# Redesigning a Minibinder Against an MmcQ/YjbR Family Protein

The surface we want to cover is a patch where strands meet loops, and it has two characters at once. Lysines give it positive charge, while tryptophan, phenylalanine and methionine give it greasy places to press against. Between them sit a histidine, an alanine and one aspartate. The target is an MmcQ/YjbR family DNA-binding protein from Bacteroidota, and our binder is an 85-residue helical minibinder. Every structure and every ranking here is computed by a prediction model; nothing has been tested at the bench.

Target sequence: MDTDTMRDFCLSLKQTTEDIKWDHLCFCVGAKMYIITGFEDNSPTSFKVPEEDFDALTSREGIVQAAHFAKRQWVTVMQRNKLKPKEWEHYINQSYEMVKQKLTKKLRGELGL

Starting binder sequence: MLSAERVKEIFREEVGPKLREKFNASEEEIEGGAEFAKLMLKEAGGDVKRFVEELLAFVEMADPDDPEQKYAMLYLAKAVLRLNQ

The predicted pose of the binder on its target:
């Protein structure tokens, strides 16, 4: 999934905002990050995963614990071609939903989530 | 001005012992935290106030579900402010 396609998919998710931080492209909901990626098409990309997916994902070549993120909660896919396009759509949406569900009830109400 | 070497030293000496005591953090984890502090300092251009702001931004944006990481970032911000008054 190239950067433009990933960006378009993330921005299609309700209330997603885009930010540039730490020389990376960050997509957030309610000011909370759910995916962070480099600018190049095959850049390392990190997202939040449920506990039950962590071991399965990190057993795959090129997928590791995300450096500097919570242990067993975030993975980095070192090259975007390590996941198929449907897998990207699944994991991006899952990370978005996990982060969205952790927002306060007040904030979700304010954002129409 | 806060240097890369100084911020890593602050993390190791001020934050590291607390992480070992409170969270049983390994030496590898503490050194990883020191390297992360250096990364955040690069974003801030060595400015103490901006460095603290970047730490707080990361805590806010990255998700506070890791109490160890949240503690490390917040305590580092406090230590840097105290030691660079």
């Amino acid at each position: 999934m190239d950067t433009d396609t990933m960006r378009d998919f993330c921005l299609s998710l309700k209330q997603t905002t885009e930010d540039i931080k730490w020389d990376h492209l960050c997509f957030c909901v309610g000011a909370k990050m759910y995916i962070i990626t480099g600018f190049e098409d095959n850049s390392p990309t990190s997202f939040k995963v449920p506990e039950e997916d962590f071991d399965a994902l990190t057993s795959r070549e090129g997928i590791v614990q995300a450096a500097h993120f919570a242990k067993r909660q975030w993975v980095t896919v070192m090259q975007r071609n390590k996941l198929k396009p449907k897998e990207w759509e699944h994991y991006i949406n899952q990370s978005y939903e996990m982060v969205k569900q952790k927002l306060t009830k007040k904030l979700r109400g304010e954002l129409g989530l | 001005m806060l240097s890369a070497e100084r911020v890593k030293e602050i993390f190791r000496e001020e934050v590291g012992p607390k992480l070992r005591e409170k969270f049983n953090a390994s030496e590898e984890e503490i050194e990883g935290g020191a390297e992360f502090a250096k990364l955040m300092l690069k974003e801030a251009g060595g400015d103490v106030k901006r460095f603290v702001e970047e730490l707080l931004a990361f805590v806010e944006m990255a998700d506070p579900d890791d109490p160890e990481q949240k503690y490390a970032m917040l305590y580092l911000a406090k230590a840097v402010l105290r030691l660079n008054q």

In the starting model, binder helices 2 and 3 do most of the work. On helix 2, E29 pairs with target K71, F36 rests on H68, and M40 and E43 lie against W22. On helix 3, E54 forms a salt bridge with K21, F58 sits on W22 and F69, E60 pairs with K32, and M61 covers K21 and W22. In the loop that follows, D63 and D65 face K48, and D66 lies against A70. Q69, on helix 4, reaches the backbone of H68 and A70. This design is our first incumbent.

## M40I + M61W

Two binder methionines change together. M40 lies against target W22; M61 covers K21 and W22, and its backbone bonds to the backbone of M33. What happens when one becomes branched and the other becomes a large aromatic?

The double mutant ranks worse, so the incumbent stays. The model no longer places the binder with confidence, so there are no new contacts to read. Tryptophan's bulk may be hard to fit, but the pair cannot be separated.

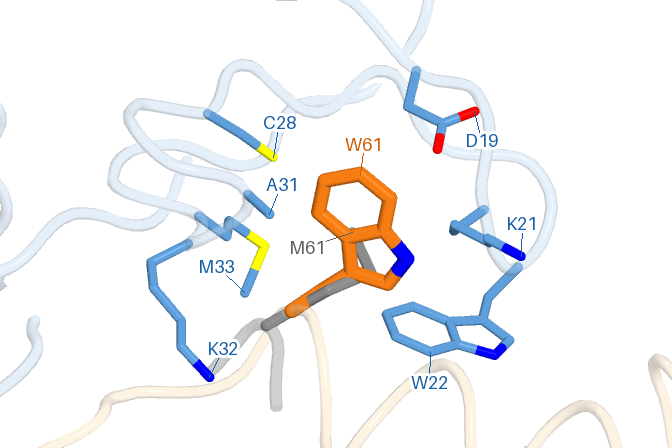
Close-up of M61W, with the old side chain in gray, the new one in orange and target residues, including K21, W22 and M33, in blue. Only one of the repeated predictions is pictured each time, with dashes for its possible hydrogen bonds; a bond that most other predictions lack is treated as absent in the text.

## M61K

Now M61 changes alone, from a flexible greasy side chain to a flexible charged one. The old residue touches K21 and W22 and holds M33 through its backbone.

This mutant comes out behind in the prediction, and the incumbent is kept. Again the binder has no reliable placement. A likely reason is charge: the new lysine would join a neighborhood that already holds the target's K21 and K32.

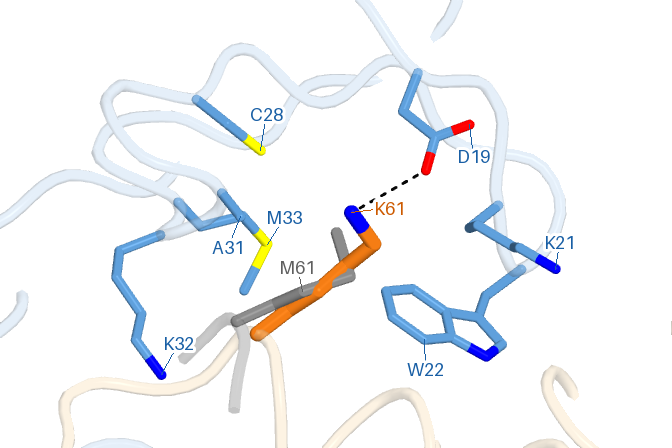
Close-up of M61K, with target residues K21, W22, K32 and M33.

## M61P

The same position is tried with proline. At stake are the methionine's contacts with K21 and W22, and the backbone bond to M33.

The mutation is predicted to diminish binding, and we return to the incumbent. The model offers no dependable pose. Proline tends to disrupt helices, which probably matters at a helix 3 position whose own backbone meets the target.

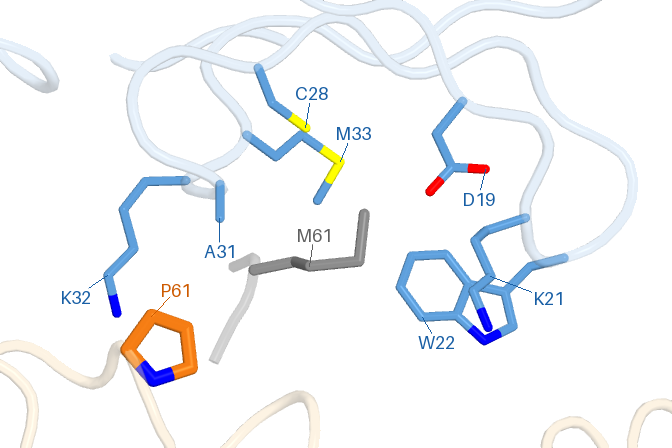
Close-up of M61P, laid onto the earlier design's pose, with target residues K21, W22 and M33.

## E54Y

E54, on helix 3, makes a salt bridge with target K21 and a hydrogen bond to W22. Tyrosine can still form hydrogen bonds and brings an aromatic ring, but it gives up the negative charge.

The mutant ranks worse and is set aside. Its interface cannot be read with confidence. The simplest inference is that the lost charge leaves K21 without its partner.

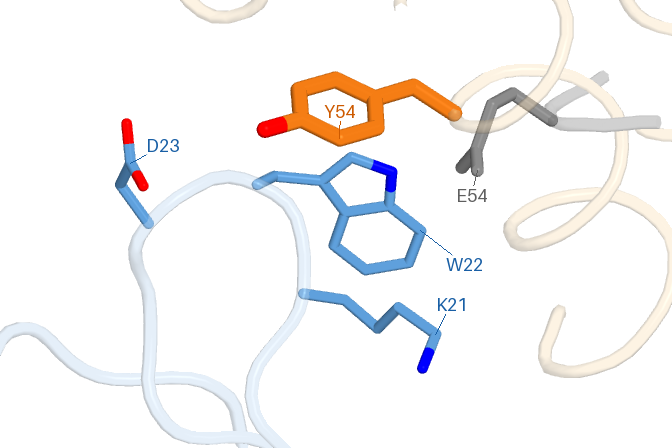
Close-up of E54Y, with target residues K21, W22 and D23.

## F58T

F58 lies across target W22 and F69 from helix 3. Threonine is smaller, partly polar and has no ring.

In the prediction, this one comes out behind, and the incumbent holds its place. No trustworthy pose emerges. Threonine probably offers too little greasy surface to two aromatic neighbors.

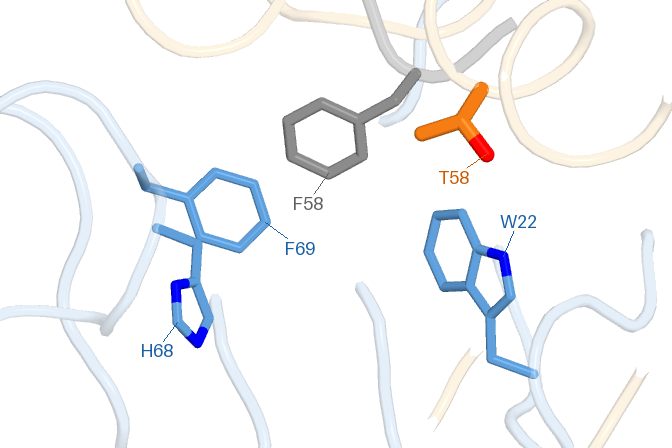
Close-up of F58T, with target residues W22, H68 and F69.

## R50K + A62I

Both mutations are on helix 3. R50 has no lasting contact with the target, and its replacement keeps the positive charge. A62 only grazes M33 and F69, so isoleucine offers more greasy surface there.

The double mutant ranks level with the incumbent, which is retained. K50 still makes no lasting contact, and I62 merely brushes K32. Nearby, E54 loses its hydrogen bond to W22 and M61 loses K21. Extra bulk at 62 seems to find no good seat, though the two mutations were made together.

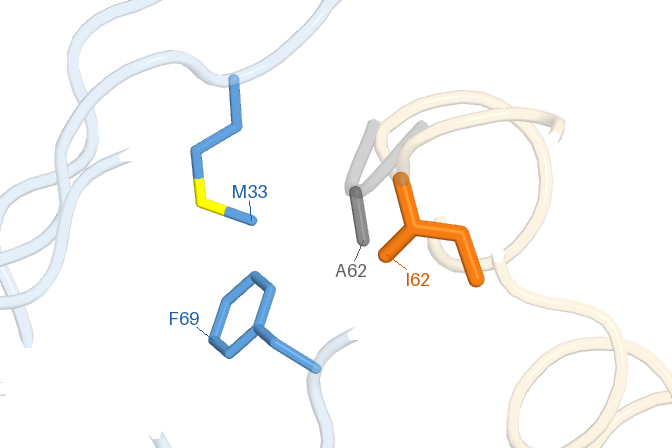
Close-up of A62I, with target residues M33 and F69.

## A57K + A62S

Position 62 changes again, this time to a small polar serine, alongside a new lysine at 57. The old A57 has no lasting contact, and A62 grazes M33 and F69.

This mutant ranks better and becomes the incumbent. S62 now rests against F69. K57 lies along target K21 despite their matching charges, while M61 gives up its own contact with K21. The contacts do not clearly explain the gain, and neither mutation can claim it alone.

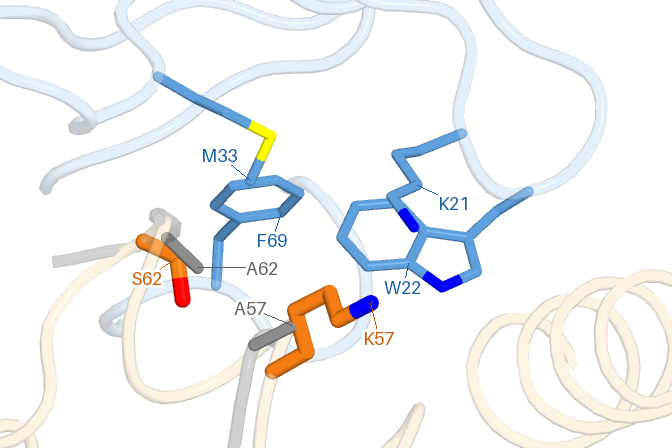
Close-up of A57K and A62S, with target residues K21, W22, M33 and F69.

## M40A

M40 returns by itself. On helix 2, this methionine lies against target W22, and alanine trims it to a stub.

The mutation is predicted to boost binding by a large margin, and it is carried forward. A40 itself hardly meets W22, but F36 now reaches that tryptophan, E60 pairs with K32, and D63 pairs with K48. A plausible reading is that the smaller side chain makes room for its neighbors to settle closer.

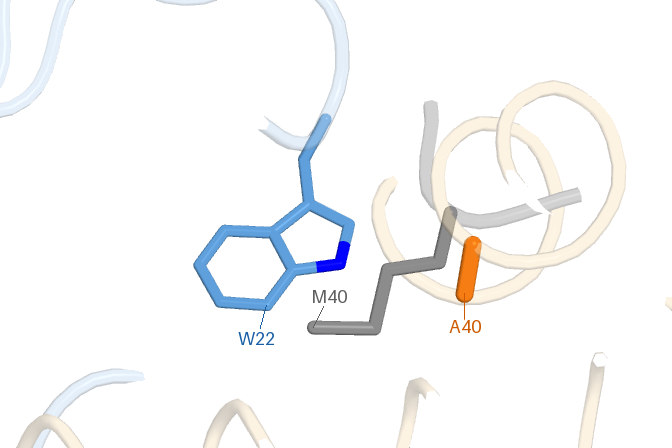
Close-up of M40A, with target residue W22.

## L76T

L76 sits on helix 4 without lasting contact with the target. Threonine is more polar and slightly smaller.

The mutant comes out ahead in the prediction and takes over as incumbent. T76 does not meet the target either. Elsewhere, L39 and K42 now lie against D23 and Q69 reaches A70, while E60 loses its salt bridge with K32 and E68 its contact with K71's side chain. These mixed changes do not tell us why a distant mutation helps.

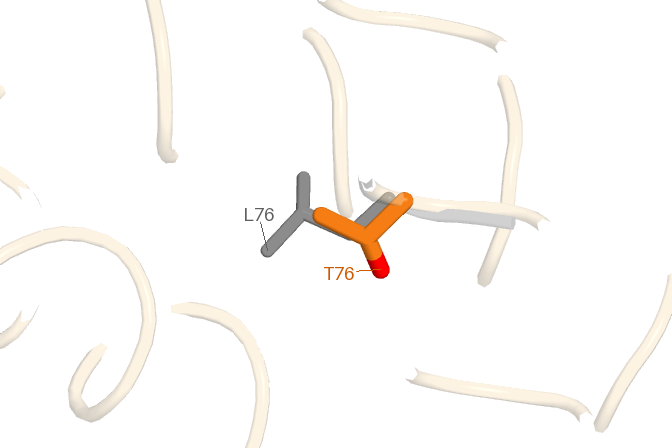
Close-up of L76T, where no target residue is close enough to be drawn.

## F36M + E68A

In the incumbent, F36 on helix 2 touches W22 and H68, while E68 on helix 4 forms a salt bridge with K71. Methionine stays greasy but loses the ring; alanine removes the charge.

The double mutant ranks far worse, so the incumbent remains. The model gives no confident placement. Losing an aromatic contact and a charge pair could each hurt, and this test cannot divide the blame.

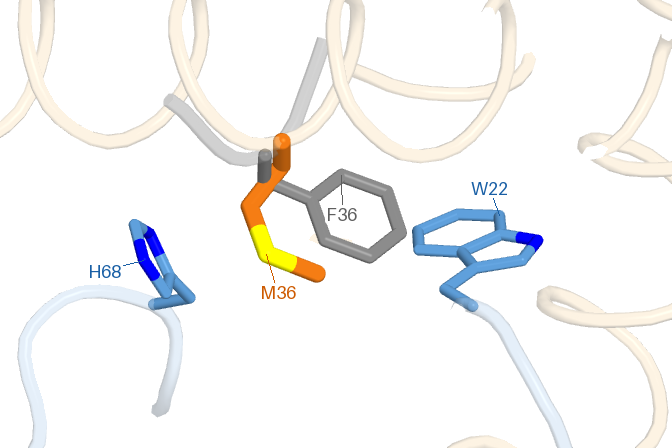
Close-up of F36M, with target residues W22 and H68.

## F58H

F58 now touches target W22, M33, H68 and F69. Histidine keeps a ring, but a smaller and more polar one.

Predicted binding is strongly diminished, and the mutation is dropped. H58 still rests on W22, H68 and F69 but loses M33. D63 also lets go of A70 and W74, while K57 moves away from K21's charge. The more polar ring is probably a poorer match for this greasy spot.

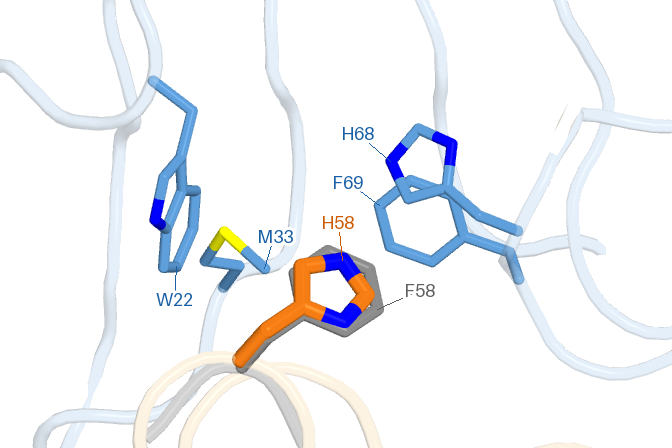
Close-up of F58H, with target residues W22, M33, H68 and F69.

## D63F

In the loop after helix 3, D63 forms a salt bridge with K48, touches A70 and hydrogen-bonds to W74. Phenylalanine exchanges that charge for a large greasy ring.

The mutant comes out far behind in the prediction, and the incumbent stands. F63 finds new company in K32, V99 and K102, and D65 picks up a salt bridge with K102. Still, L39 loses D23 and Q69 loses A70. The new contacts probably do not repay the lost negative charge beside K48.

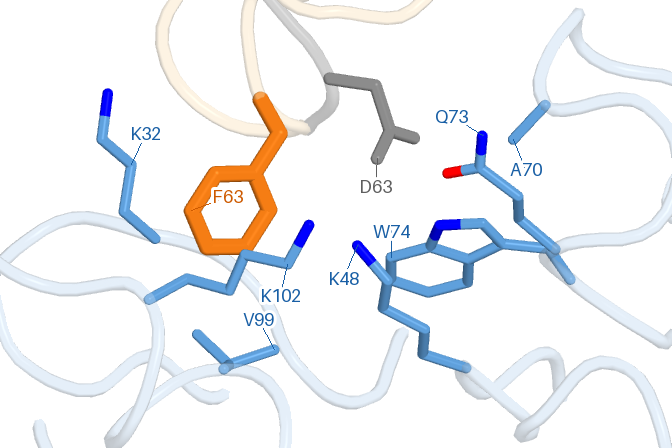
Close-up of D63F, with target residues K48, A70, W74, V99 and K102.

## A37G

A37 is on helix 2 and has no lasting contact with the target. Glycine removes even its small side chain.

This mutant ranks far worse and goes no further. G37 makes no contact, but the effects spread: D63 trades K48 for K102 and loses W74, Q69 leaves A70, and the backbone of G32 gains a bond to H68. The contacts show a shifted interface without showing why the cost is so large.

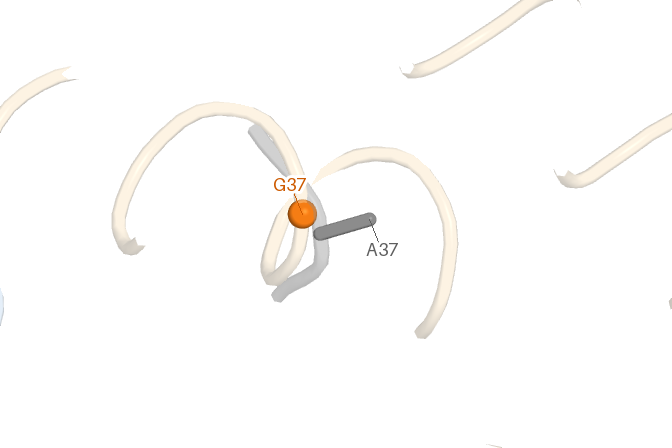
Close-up of A37G, where no target residue is close enough to be drawn.

## F36N

F36 is tested alone, with its contacts to W22 and H68 at stake. Asparagine is small and polar.

The mutation is predicted to diminish binding severely, and the incumbent is kept. N36 holds on to H68 but not W22. Other losses follow: F23's backbone bond to K71, L39's contact with D23, and D63's salt bridge with K48. A short polar side chain likely makes a poor partner for tryptophan.

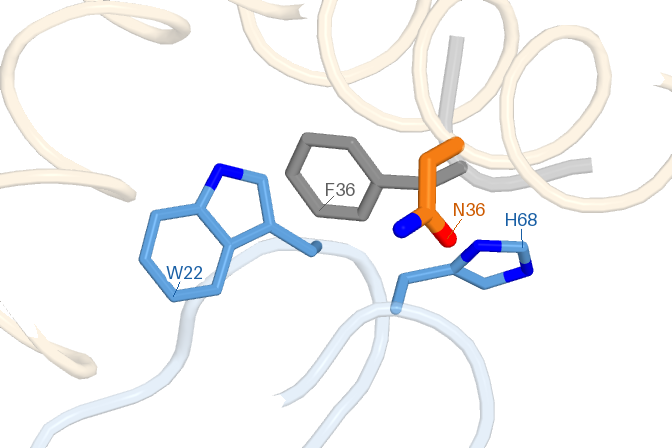
Close-up of F36N, with target residues W22 and H68.

## S62T

S62 rests against target F69. Threonine keeps the hydroxyl and adds a methyl group.

The outcome is a near tie, so the incumbent is not replaced. T62 touches M33, F69 and W74, while F58 loses M33. The added reach may simply be offset by that loss.

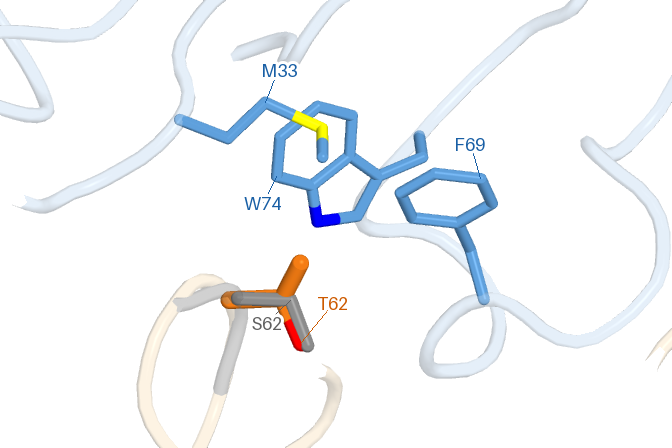
Close-up of S62T, with target residues M33, F69 and W74.

## F36Q

Position 36 gets a longer polar side chain. The phenylalanine it replaces touches W22 and H68.

The glutamine mutant ranks worse, and we keep the incumbent. Q36 retains H68 and loses W22, while Q69 moves from A70 to F69. Extra length does not appear to make up for the missing aromatic surface.

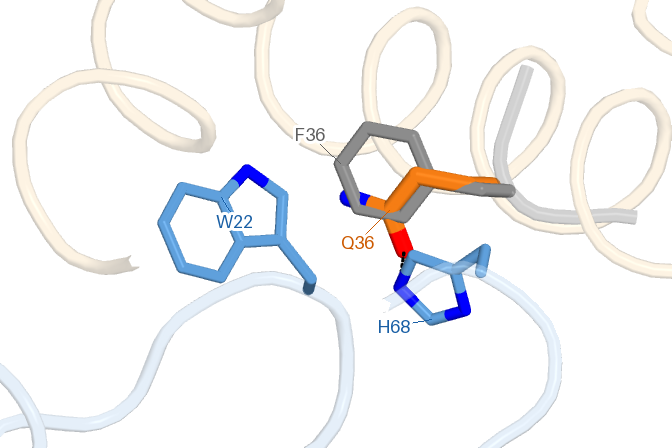
Close-up of F36Q, with target residues W22 and H68.

## A25M

A25 lies in a binder loop and just grazes target K71. Methionine is much larger and greasy.

It comes out behind in the prediction and is not adopted. M25 has no firmer hold on K71 than alanine had. E68 gains contact with K71, but E29 loses some of its own, E54 loses its salt bridge with K21, and Q69 leaves A70. The added bulk may disturb its surroundings without earning a contact.

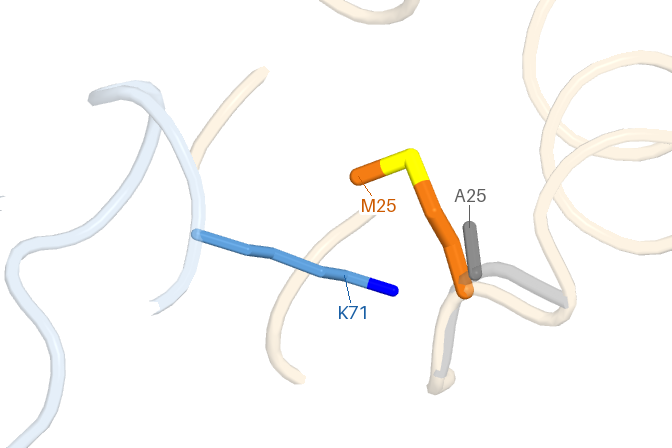
Close-up of A25M, with target residue K71.

## S62I + E68L

S62 touches F69, and E68 forms a salt bridge with K71. Both mutations replace polar or charged side chains with greasy ones.

The double mutant ranks far worse, leaving the incumbent in place. I62 touches M33 and F69, but L68 has no lasting contact. The backbone bond from F23 to K71 disappears, as do the contacts of L39 and K42 with D23; G32's backbone gains H68, and D65 pairs with K102. Losing the charge opposite K71 is a likely part of the cost, though the pair hides each share.

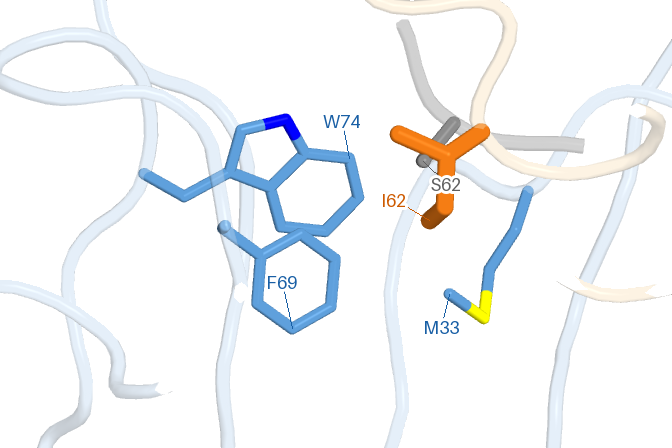
Close-up of S62I, with target residues M33, F69 and W74.

## F58Y

This is a subtle swap: tyrosine is phenylalanine plus a hydroxyl. The old ring touches W22, M33, H68 and F69.

The mutant is predicted to bind far less well, and the incumbent stays. Y58 keeps W22, M33 and H68, and its side chain gains a hydrogen bond to H68's backbone, yet it loses F69, and Q69 loses A70. Adding a polar group at a greasy contact probably costs more than the new bond returns.

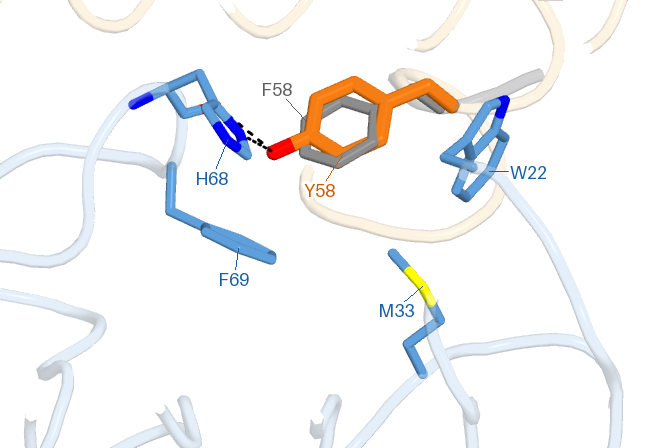
Close-up of F58Y, with target residues W22, M33, H68 and F69.

## The Final Design

The best design carries M40A, A57K, A62S and L76T, and it ranks far better than the starting design in the prediction.

Final binder sequence: MLSAERVKEIFREEVGPKLREKFNASEEEIEGGAEFAKLALKEAGGDVKRFVEELLKFVEMSDPDDPEQKYAMLYTAKAVLRLNQ

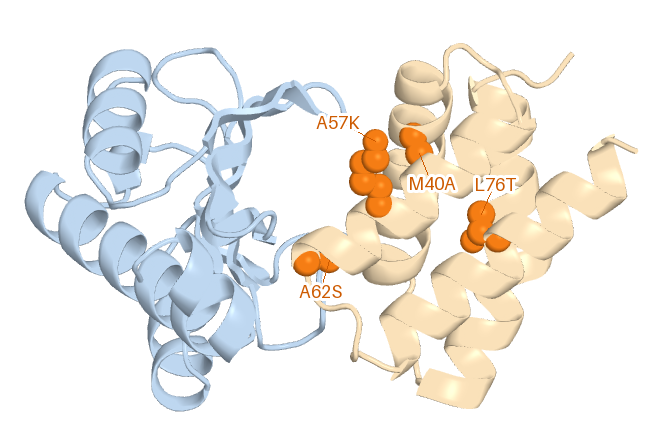
The whole final complex, with the target in pale blue, the binder in pale orange and the side chains that differ from the start as orange spheres.

## What This Target Wants From a Binder

The predictions favor a greasy aromatic core ringed by negative charge. At the core, F58 covers W22, M33, H68 and F69. Threonine, histidine and tyrosine all rank worse there, so a ring alone is not enough; plain phenylalanine is favored. F36 supports it against W22 and H68. Asparagine and glutamine both fall behind at 36, while methionine was tested only alongside the loss of E68.

Around that core, acids answer the target's lysines: E29 and E68 meet K71, E54 meets K21, and D63 meets K48. Replacing E54 or D63 with an aromatic ranks worse. The case for E68 is less certain, because it changed only in pairs.

Methionine is favored at 61, where its backbone also bonds to M33. Lysine and proline fall behind, and tryptophan does so in a paired test. Position 40 favors a small side chain, with alanine far ahead of methionine. Position 62 tolerates serine or threonine about equally, while isoleucine shows no advantage in either of its pairings.

What should a designer avoid? The predictions warn against polar replacements at 36 and 58, a lost acid at 54 or 63, and added bulk at 25. They also warn against assuming that residues without target contacts are free to change: A37G ranks far worse and L76T ranks better, and the contacts explain neither.